A lone lysine, set in a short loop between two helices and surrounded by glutamates, was the most distinctive residue of this site on small ribosomal subunit protein bS20 from Desulfurobacteriaceae. The binder was an antibody Fv. All structures and binding effects described here were predicted by computer, and none was measured in a laboratory.

Target: MPNTKSAKKRLRQNIKRRERNRYYVRRMKTEAKKVLQAVEEKNLELAKEQLRTAMKWIERAAARGAIHKNEAARRQSRISKAVAQLEKELAGENQ

Starting Fv: VH: QVQLQQSGPEDVKPGASVKISCKASGYDFTKDPGYMNWVKQSPGKGLEWLAHINNKGYTAYNPSLKSRATLTVDKSSSTVYLELRSLTSEDSSVYYCARNSGKTRPLAMEYWGQGTTVTVSS VL: DIVMTQTPSSLPVSLGDQASISCRSSQSLRSLLFRYRLEWYLQKPGQSPKLLIYKASNRFSGVPDRFSGSGSGTDFTLKISRVEAEDLGIYYCFQSLKSPYTFGAGTKLELK

Predicted complex (target, then binder):
């Protein structure tokens, strides 16, 4: 027979971890969306500021095990590339 | 209420320059991150987007202007200027300013000026 | 440059008719947020253009519900379910995705 006390403890820990992971995933997605919104508004200053915030939340999600590090790298690359492309555009390619 | 008031009609000769103004009221252009756009309409023809500028001085210009245009902003009067140089008869048109607001951002043009007629005649 | 092809160039109608105006772009108008950067404007005689539809399908404030926008990718439609006299004028589609931003050539909605 499995140890029901040990099984109950593992279940409670899994529920808490799932709730924490969901919070970090939601928060990183929210902050990453704000970066893309600022890029679409062509607001470079806000996009750069929000990029720093979104990077931190993606790193936190990865550090807490809410997402794999490879996912974190892909998400960070996407938003970083979007801001870099905006900065290149505003530097006068269409002046 | 947001209003865009443009300067009056201009009659000029080929080769001259013109500077058209667009004064914003009902909001502060210098604090709003949106863009002021300029749109050209030739007689009996459609609309052509020319250029835009935001409160940080970021600009984009339609290549059709062939570098003959400059946008500037006077923050103290909430006014954007379009300067067009080396005018030809093809520049005879109505010129509109137009801006976005927060609800339709980033670039939908919600507010329009009344238009400024520029006539280039020899 | 993104080319906007608008059809028809002229659309004669009777009041109360349904009207449908097509706009096709040379490239997808899908943004990073998976929205379409396509607007519709109406210019009545002697007036400045006015915004009707943004992001392909959102009616701007004060625009009657007889106006609807639809479409995706490169193909977009403006529909007027029951044309009224105040709807007459020239309709333009506009892409706001990539500079230089570009208008369609216009569709004149007129009484037959």
């Amino acid at each position: 027979m499995p140890n029901t006390k040990s099984a109950k403890k593992r279940l409670r820990q899994n529920i808490k971890r799932r709730e924490r992971n969901r919070y970090y995933v939601r928060r990183m997605k929210t902050e990453a969306k704000k970066v893309l919104q600022a890029v679409e508004e062509k607001n470079l200053e806000l996009a750069k500021e929000q990029l720093r915030t979104a990077m931190k939340w993606i790193e936190r999600a990865a550090a807490r095990g809410a997402i794999h590090k490879n996912e974190a790298a892909r998400r960070q690359s996407r938003i970083s590339k979007a801001v870099a492309q905006l900065e290149k555009e505003l530097a006068g390619e269409n002046q | 209420q947001v209003q865009l008031q443009q300067s009056g009609p201009e009659d000029v000769k080929p080769g001259a320059s013109v500077k058209i103004s667009c004064k914003a009221s009902g909001y502060d252009f210098t604090k709003d991150p949106g863009y002021m756009n300029w749109v050209k309409q030739s007689p009996g023809k459609g609309l052509e987007w020319l250029a835009h500028i935001n409160n940080k001085g970021y600009t984009a210009y339609n290549p059709s202007l062939k570098s003959r245009a400059t946008l500037t902003v006077d923050k103290s009067s909430s006014t954007v200027y379009l300067e067009l140089r080396s005018l030809t008869s093809e520049d005879s048109s109505v010129y509109y300013c137009a801006r976005n607001s927060g609800k339709t951002r980033p670039l939908a043009m919600e507010y329009w000026g009344q238009g400024t007629t520029v006539t280039v005649s020899s | 440059d993104i080319v906007m092809t608008q059809t028809p160039s002229s659309l004669p109608v009777s009041l109360g008719d349904q009207a449908s105006i097509s706009c096709r772009s040379s490239q997808s108008l899908r943004s990073l947020l998976f929205r379409y950067r396509l607007e519709w404007y109406l210019q009545k005689p002697g007036q400045s253009p006015k915004l009707l539809i943004y992001k392909a399908s959102n009616r701007f404030s004060g625009v009657p519900d007889r106006f609807s926008g639809s479409g995706s990718g490169t193909d977009f439609t403006l529909k007027i379910s029951r044309v009224e006299a105040e709807d007459l004028g020239i309709y333009y589609c506009f892409q706001s995705l990539k500079s230089p931003y570009t208008f369609g050539a216009g569709t004149k909605l007129e009484l037959k």

The prefixes H: and L: mark heavy- and light-chain residues, numbered sequentially along each chain, and unprefixed residues belong to the target. Each step changed the best design so far, called the parent, and was judged against it.

The first change was L:Leu97→Gly, in CDR-L3, where the leucine had no lasting contact with the target. The prediction was that it greatly weakened binding, and no reliable pose emerged. The contacts did not explain this, though glycine may have loosened the loop.

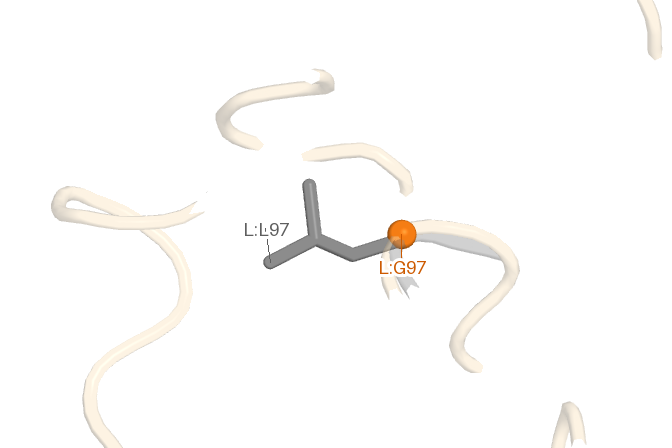
L:Leu97→Gly laid onto the parent's pose, with the old side chain gray and the new one orange; target residues, blue in these close-ups, were too distant to draw. These views use one predicted model apiece and draw its polar contacts as dashes; the description keeps to bonds found in a majority of the models.

H:Tyr58→Gln replaced a CDR-H2 ring that rested on Leu90. Should this change be made, the model indicated, recognition of the target would deteriorate. Glutamine still reached Leu90, but a slim polar side chain probably covered the leucine less well than a broad ring.

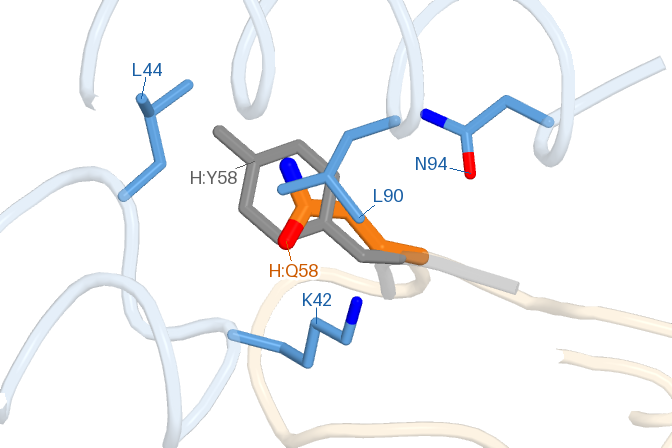
H:Tyr58→Gln with target Lys42, Leu44, Leu90 and Asn94.

L:Ser31→Tyr altered a CDR-L1 serine that hydrogen-bonded to Glu40. The computed outcome was a severely destabilized complex. The variant could not be placed with confidence, perhaps because tyrosine was too bulky and held its hydroxyl too far out to replace the serine's.

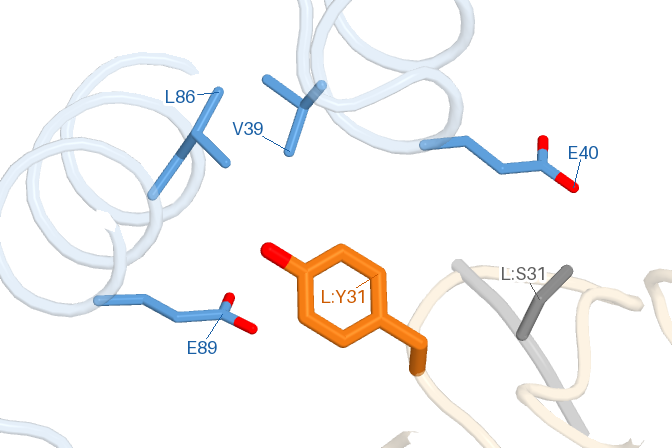
L:Ser31→Tyr with target Val39, Glu40, Leu86 and Glu89.

H:Tyr58→Ile returned to the ring lying against Leu90. All told, this variant was predicted to bind far more weakly, and its position on the target was uncertain. Since isoleucine fared worse than glutamine, hydrophobicity alone seemed insufficient here, and reach and shape probably mattered.

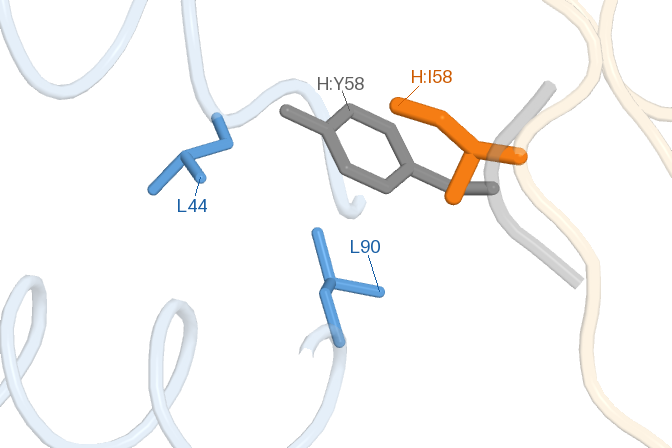
H:Tyr58→Ile laid onto the parent's pose, with target Leu44 and Leu90.

L:Leu33→Phe involved a CDR-L1 leucine that packed against Leu36, Gln37 and Glu40 and hydrogen-bonded to Glu40 through its backbone. The predicted effect on binding was unfavorable. Phenylalanine touched Lys33, Leu36 and Gln37 but lost Glu40, and the pose shifted. H:Tyr35 moved from Lys42 to Leu90, which H:Tyr58 released. New hydrogen bonds, from the L:Leu97 backbone to Lys42 and from L:Tyr101 to Glu89, apparently did not compensate for accommodating the larger ring.

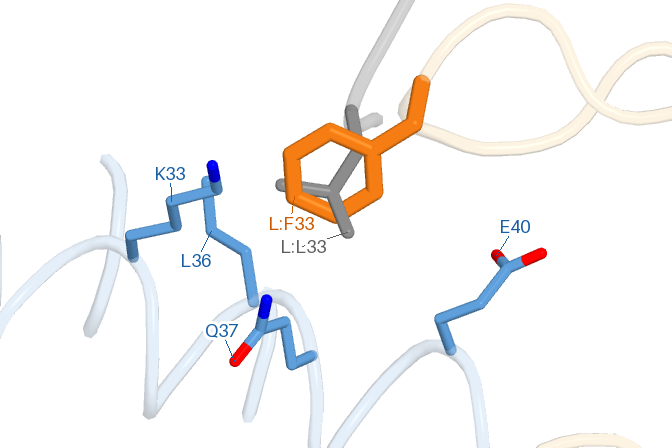
L:Leu33→Phe with target Lys33, Leu36, Gln37 and Glu40.

H:Tyr35→Asp removed a CDR-H1 tyrosine that lay against Lys42 and hydrogen-bonded to its backbone. The expectation was that this weakened binding drastically, and no convincing complex was found. Although aspartate can pair with lysine, it was probably too short to take over either role.

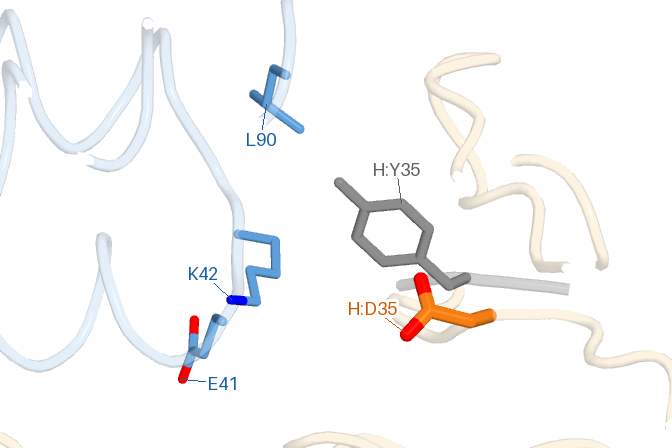
H:Tyr35→Asp with target Glu41, Lys42 and Leu90.

H:Ala60→Glu lengthened a CDR-H2 residue that had no steady hold on the target. With this change, recognition was predicted to improve, and the variant became the parent. The glutamate packed on Leu90, although it came close to the like charge of Glu89. L:Tyr101 gained a hydrogen bond to Lys42, while the L:Leu32 backbone lost its bond to Glu40. The gains presumably outweighed that loss and the repulsion.

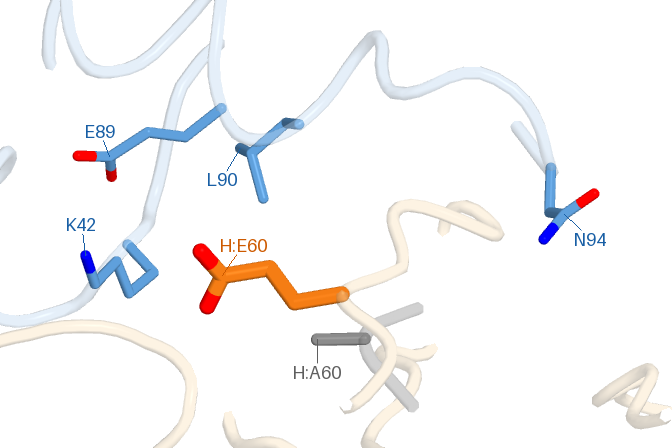
H:Ala60→Glu with target Lys42, Glu89, Leu90 and Asn94.

H:Lys103→Ile exchanged a CDR-H3 lysine that leaned on Glu41 in the new parent. The modelled outcome was a less stable complex. Isoleucine packed on Gln37 and Glu41 and made a backbone hydrogen bond to Glu41, and the bond from L:Leu32 to Glu40 returned. These additions did not account for the decline, which may have reflected the loss of positive charge beside an acidic surface.

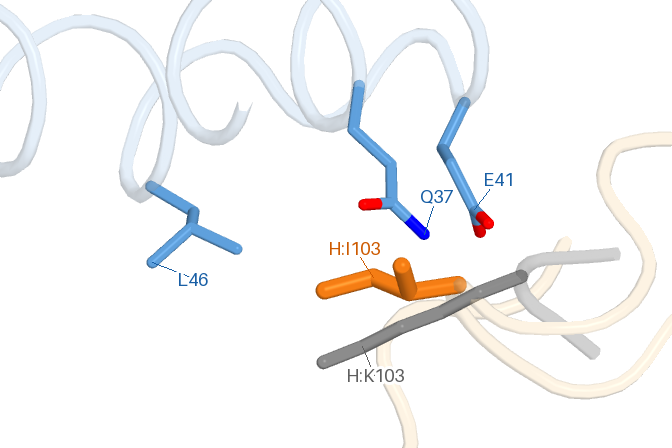
H:Lys103→Ile with target Gln37, Glu41 and Leu46.

H:Tyr35→Gln revisited the tyrosine that held Lys42 by packing and by a bond to its backbone. Overall, the variant was predicted to bind much more weakly, with no trustworthy pose. Neither an acid nor a longer neutral amide had replaced the tyrosine, suggesting that both its ring and the placement of its hydroxyl mattered.

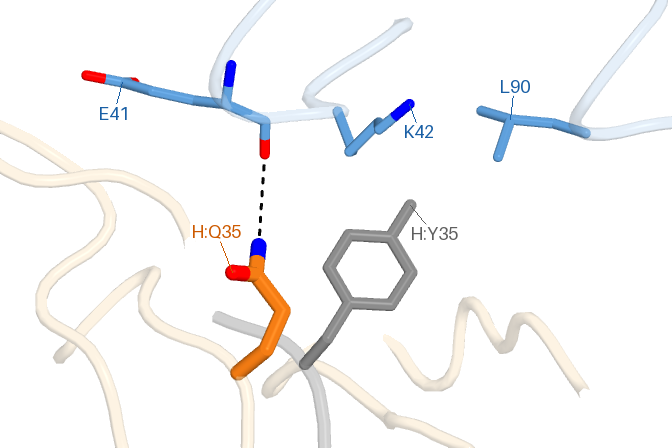
H:Tyr35→Gln with target Glu41, Lys42 and Leu90.

H:Tyr61→Arg changed a CDR-H2 residue that touched Asn94, near the target's C-terminus. The computational call on binding was roughly neutral, so the parent stayed. Arginine made a backbone hydrogen bond to Glu93 instead, probably trading one peripheral contact for another of similar worth.

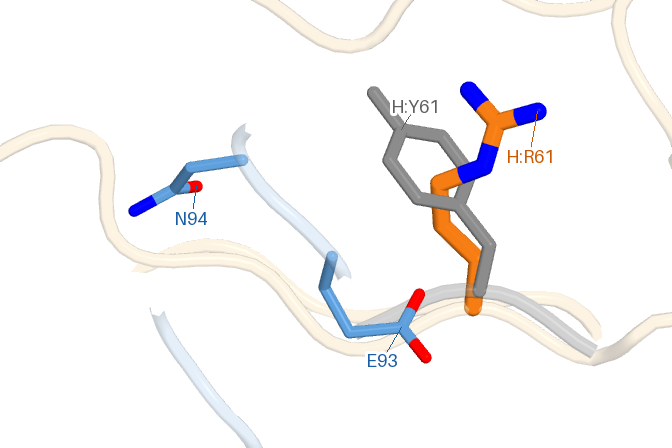
H:Tyr61→Arg with target Glu93 and Asn94.

L:Leu32→Ala shortened a CDR-L1 leucine that packed on Leu36 and bonded to Arg78 through its backbone. The model's estimate was that this weakened binding. Alanine only grazed Leu36 and Glu40, and the Arg78 bond was gone. A methyl group was likely too small to seat the loop against the helix.

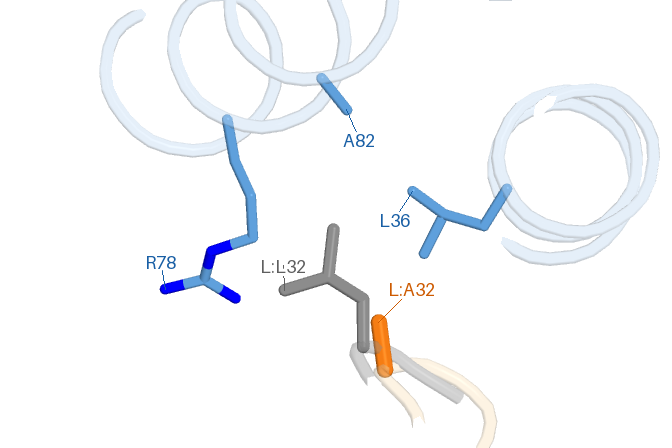
L:Leu32→Ala with target Leu36, Arg78 and Ala82.

L:Arg37→Asn replaced a CDR-L1 arginine that had formed a salt bridge with Glu40 at the start but only brushed it in the current parent. Were this change made, recognition would be expected to worsen. Asparagine's contact with Glu40 was equally faint, so the cost may have come from losing longer-range electrostatic attraction.

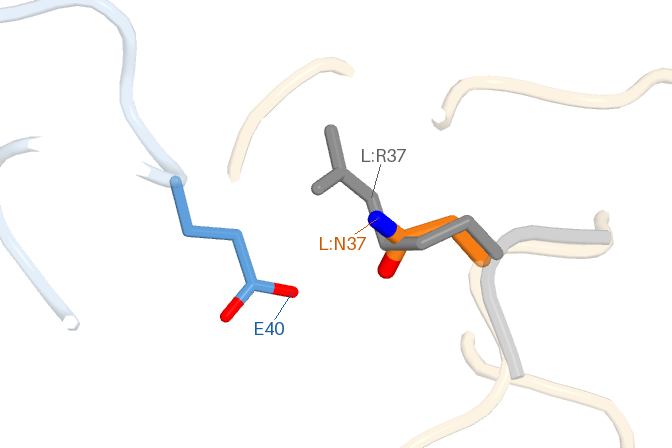
L:Arg37→Asn with target Glu40.

L:Leu33→Asn put an amide in place of the leucine lying across Leu36, Gln37 and Glu40. The predicted outcome was a strongly destabilized complex. Asparagine made a backbone hydrogen bond to Glu40 but retained none of the packing, and H:Glu60 came up against the similarly charged Glu93. Together with the phenylalanine result, this suggested a need for a hydrophobic side chain of about leucine's size.

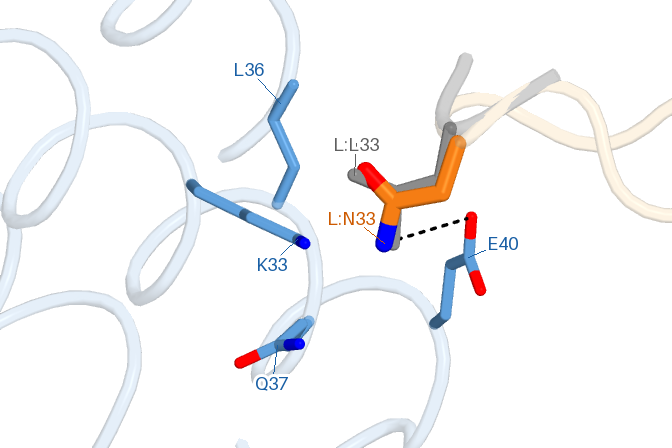
L:Leu33→Asn with target Lys33, Leu36, Gln37 and Glu40.

L:Leu32→Ile swapped the leucine that touched Leu36, and whose backbone bonded to Arg78, for its isomer. On balance, the variant was predicted to bind about as well as the parent, and it was not carried forward. Isoleucine packed on Leu36 and Glu40, with backbone hydrogen bonds to Glu40 and Arg78. Given the alanine result, aliphatic bulk seemed to matter more than branching.

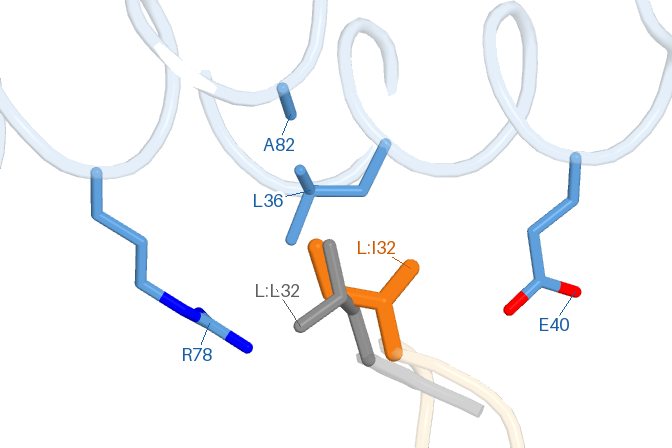
L:Leu32→Ile with target Leu36, Glu40, Arg78 and Ala82.

H:Thr59→Asp altered a CDR-H2 threonine in glancing contact with Glu89, Leu90, Asn94 and Gln95. Its effect on binding was computed to be unfavorable. Aspartate kept no steady contact, possibly because another negative charge beside H:Glu60 was repelled by this acidic end of the target.

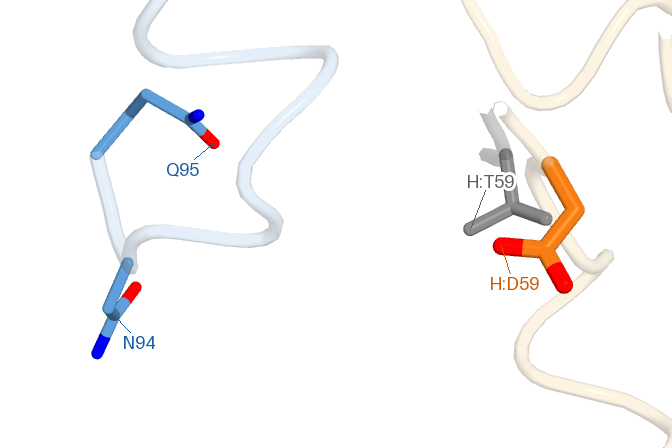
H:Thr59→Asp with target Asn94 and Gln95.

H:Leu107→Ser removed a CDR-H3 leucine that packed against Lys42. The forecast was that it weakened binding. Serine scarcely reached Glu41, H:Pro106 lost its packing on Glu40, and H:Glu60 picked up contacts with Lys42 and Glu93. The leucine had probably supplied useful nonpolar cover for the lysine's hydrocarbon stem.

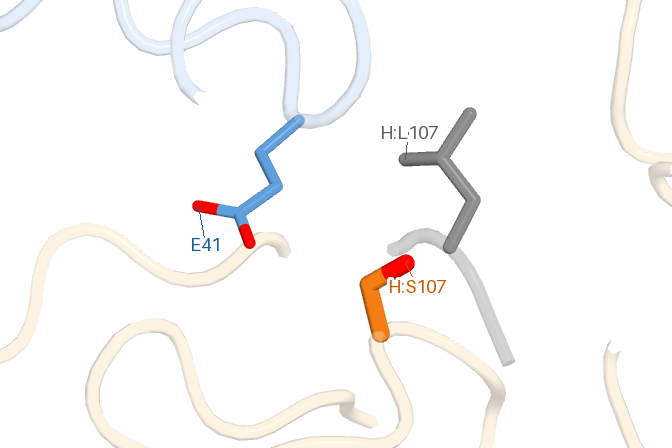
H:Leu107→Ser with target Glu41, the parent laid onto the variant's pose.

H:Pro106→Ser replaced a CDR-H3 proline that sat on Glu40 and Glu41. With this change in place, recognition was expected to improve, and the variant became the parent. Serine itself hardly touched Glu41, but neighboring H:Arg105 now formed a salt bridge with that glutamate, packed on Gln37 and made a backbone hydrogen bond to it. A close approach between the positive charges of L:Arg35 and Lys33 also disappeared. Removing proline's constraint may have freed the loop to bring the arginine into play.

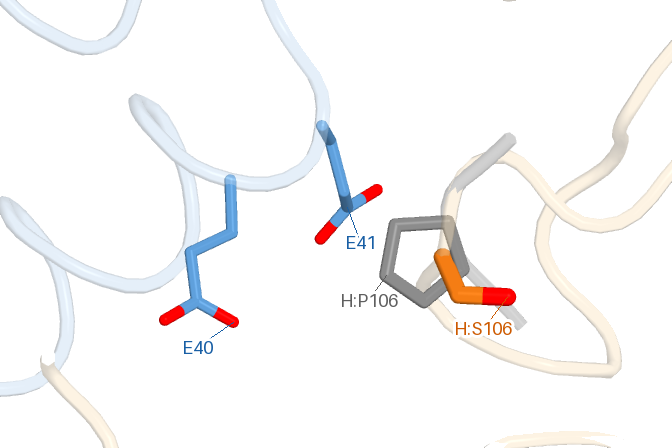
H:Pro106→Ser with target Glu40 and Glu41.

The best design overall carried H:Ala60→Glu/H:Pro106→Ser and was predicted to bind far better than the starting Fv, with moderate confidence in its modelled interface.

Final Fv: VH: QVQLQQSGPEDVKPGASVKISCKASGYDFTKDPGYMNWVKQSPGKGLEWLAHINNKGYTEYNPSLKSRATLTVDKSSSTVYLELRSLTSEDSSVYYCARNSGKTRSLAMEYWGQGTTVTVSS VL: DIVMTQTPSSLPVSLGDQASISCRSSQSLRSLLFRYRLEWYLQKPGQSPKLLIYKASNRFSGVPDRFSGSGSGTDFTLKISRVEAEDLGIYYCFQSLKSPYTFGAGTKLELK

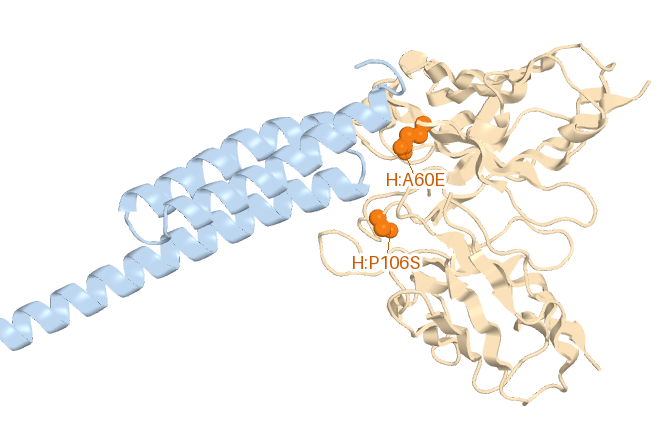
The whole final complex, with the target pale blue, the binder pale orange and the side chains that differ from the start as orange spheres.

The predictions favored a binder that held both Glu40 and Lys42. At Glu40, that meant a small hydrogen-bond donor at L:31, backbone bonds from L:32 and L:33, and arginine at L:37, whose salt bridge was present in the final model. The adjoining Leu36 patch was best served by leucine or isoleucine at L:32 and leucine at L:33. At Lys42, the preferred partners were tyrosine at H:35 and leucine at H:107, joined in the final model by a hydrogen bond from L:Tyr101 and a salt bridge from H:Glu60. Leu90 favored the broad ring of H:Tyr58, which in that model also packed on Leu44 and Glu45 and hydrogen-bonded to the latter. Near Glu41, the predictions favored positive charges at H:103 and H:105, with serine rather than proline at H:106.

They argued against bulk at L:31, an aromatic or polar residue at L:33, shrinking the leucines at L:32 and H:107, giving up the tyrosines at H:35 and H:58, and glycine at L:97. They also favored placing negative charge selectively, at H:60 where it could reach Lys42, and avoiding it next door at H:59.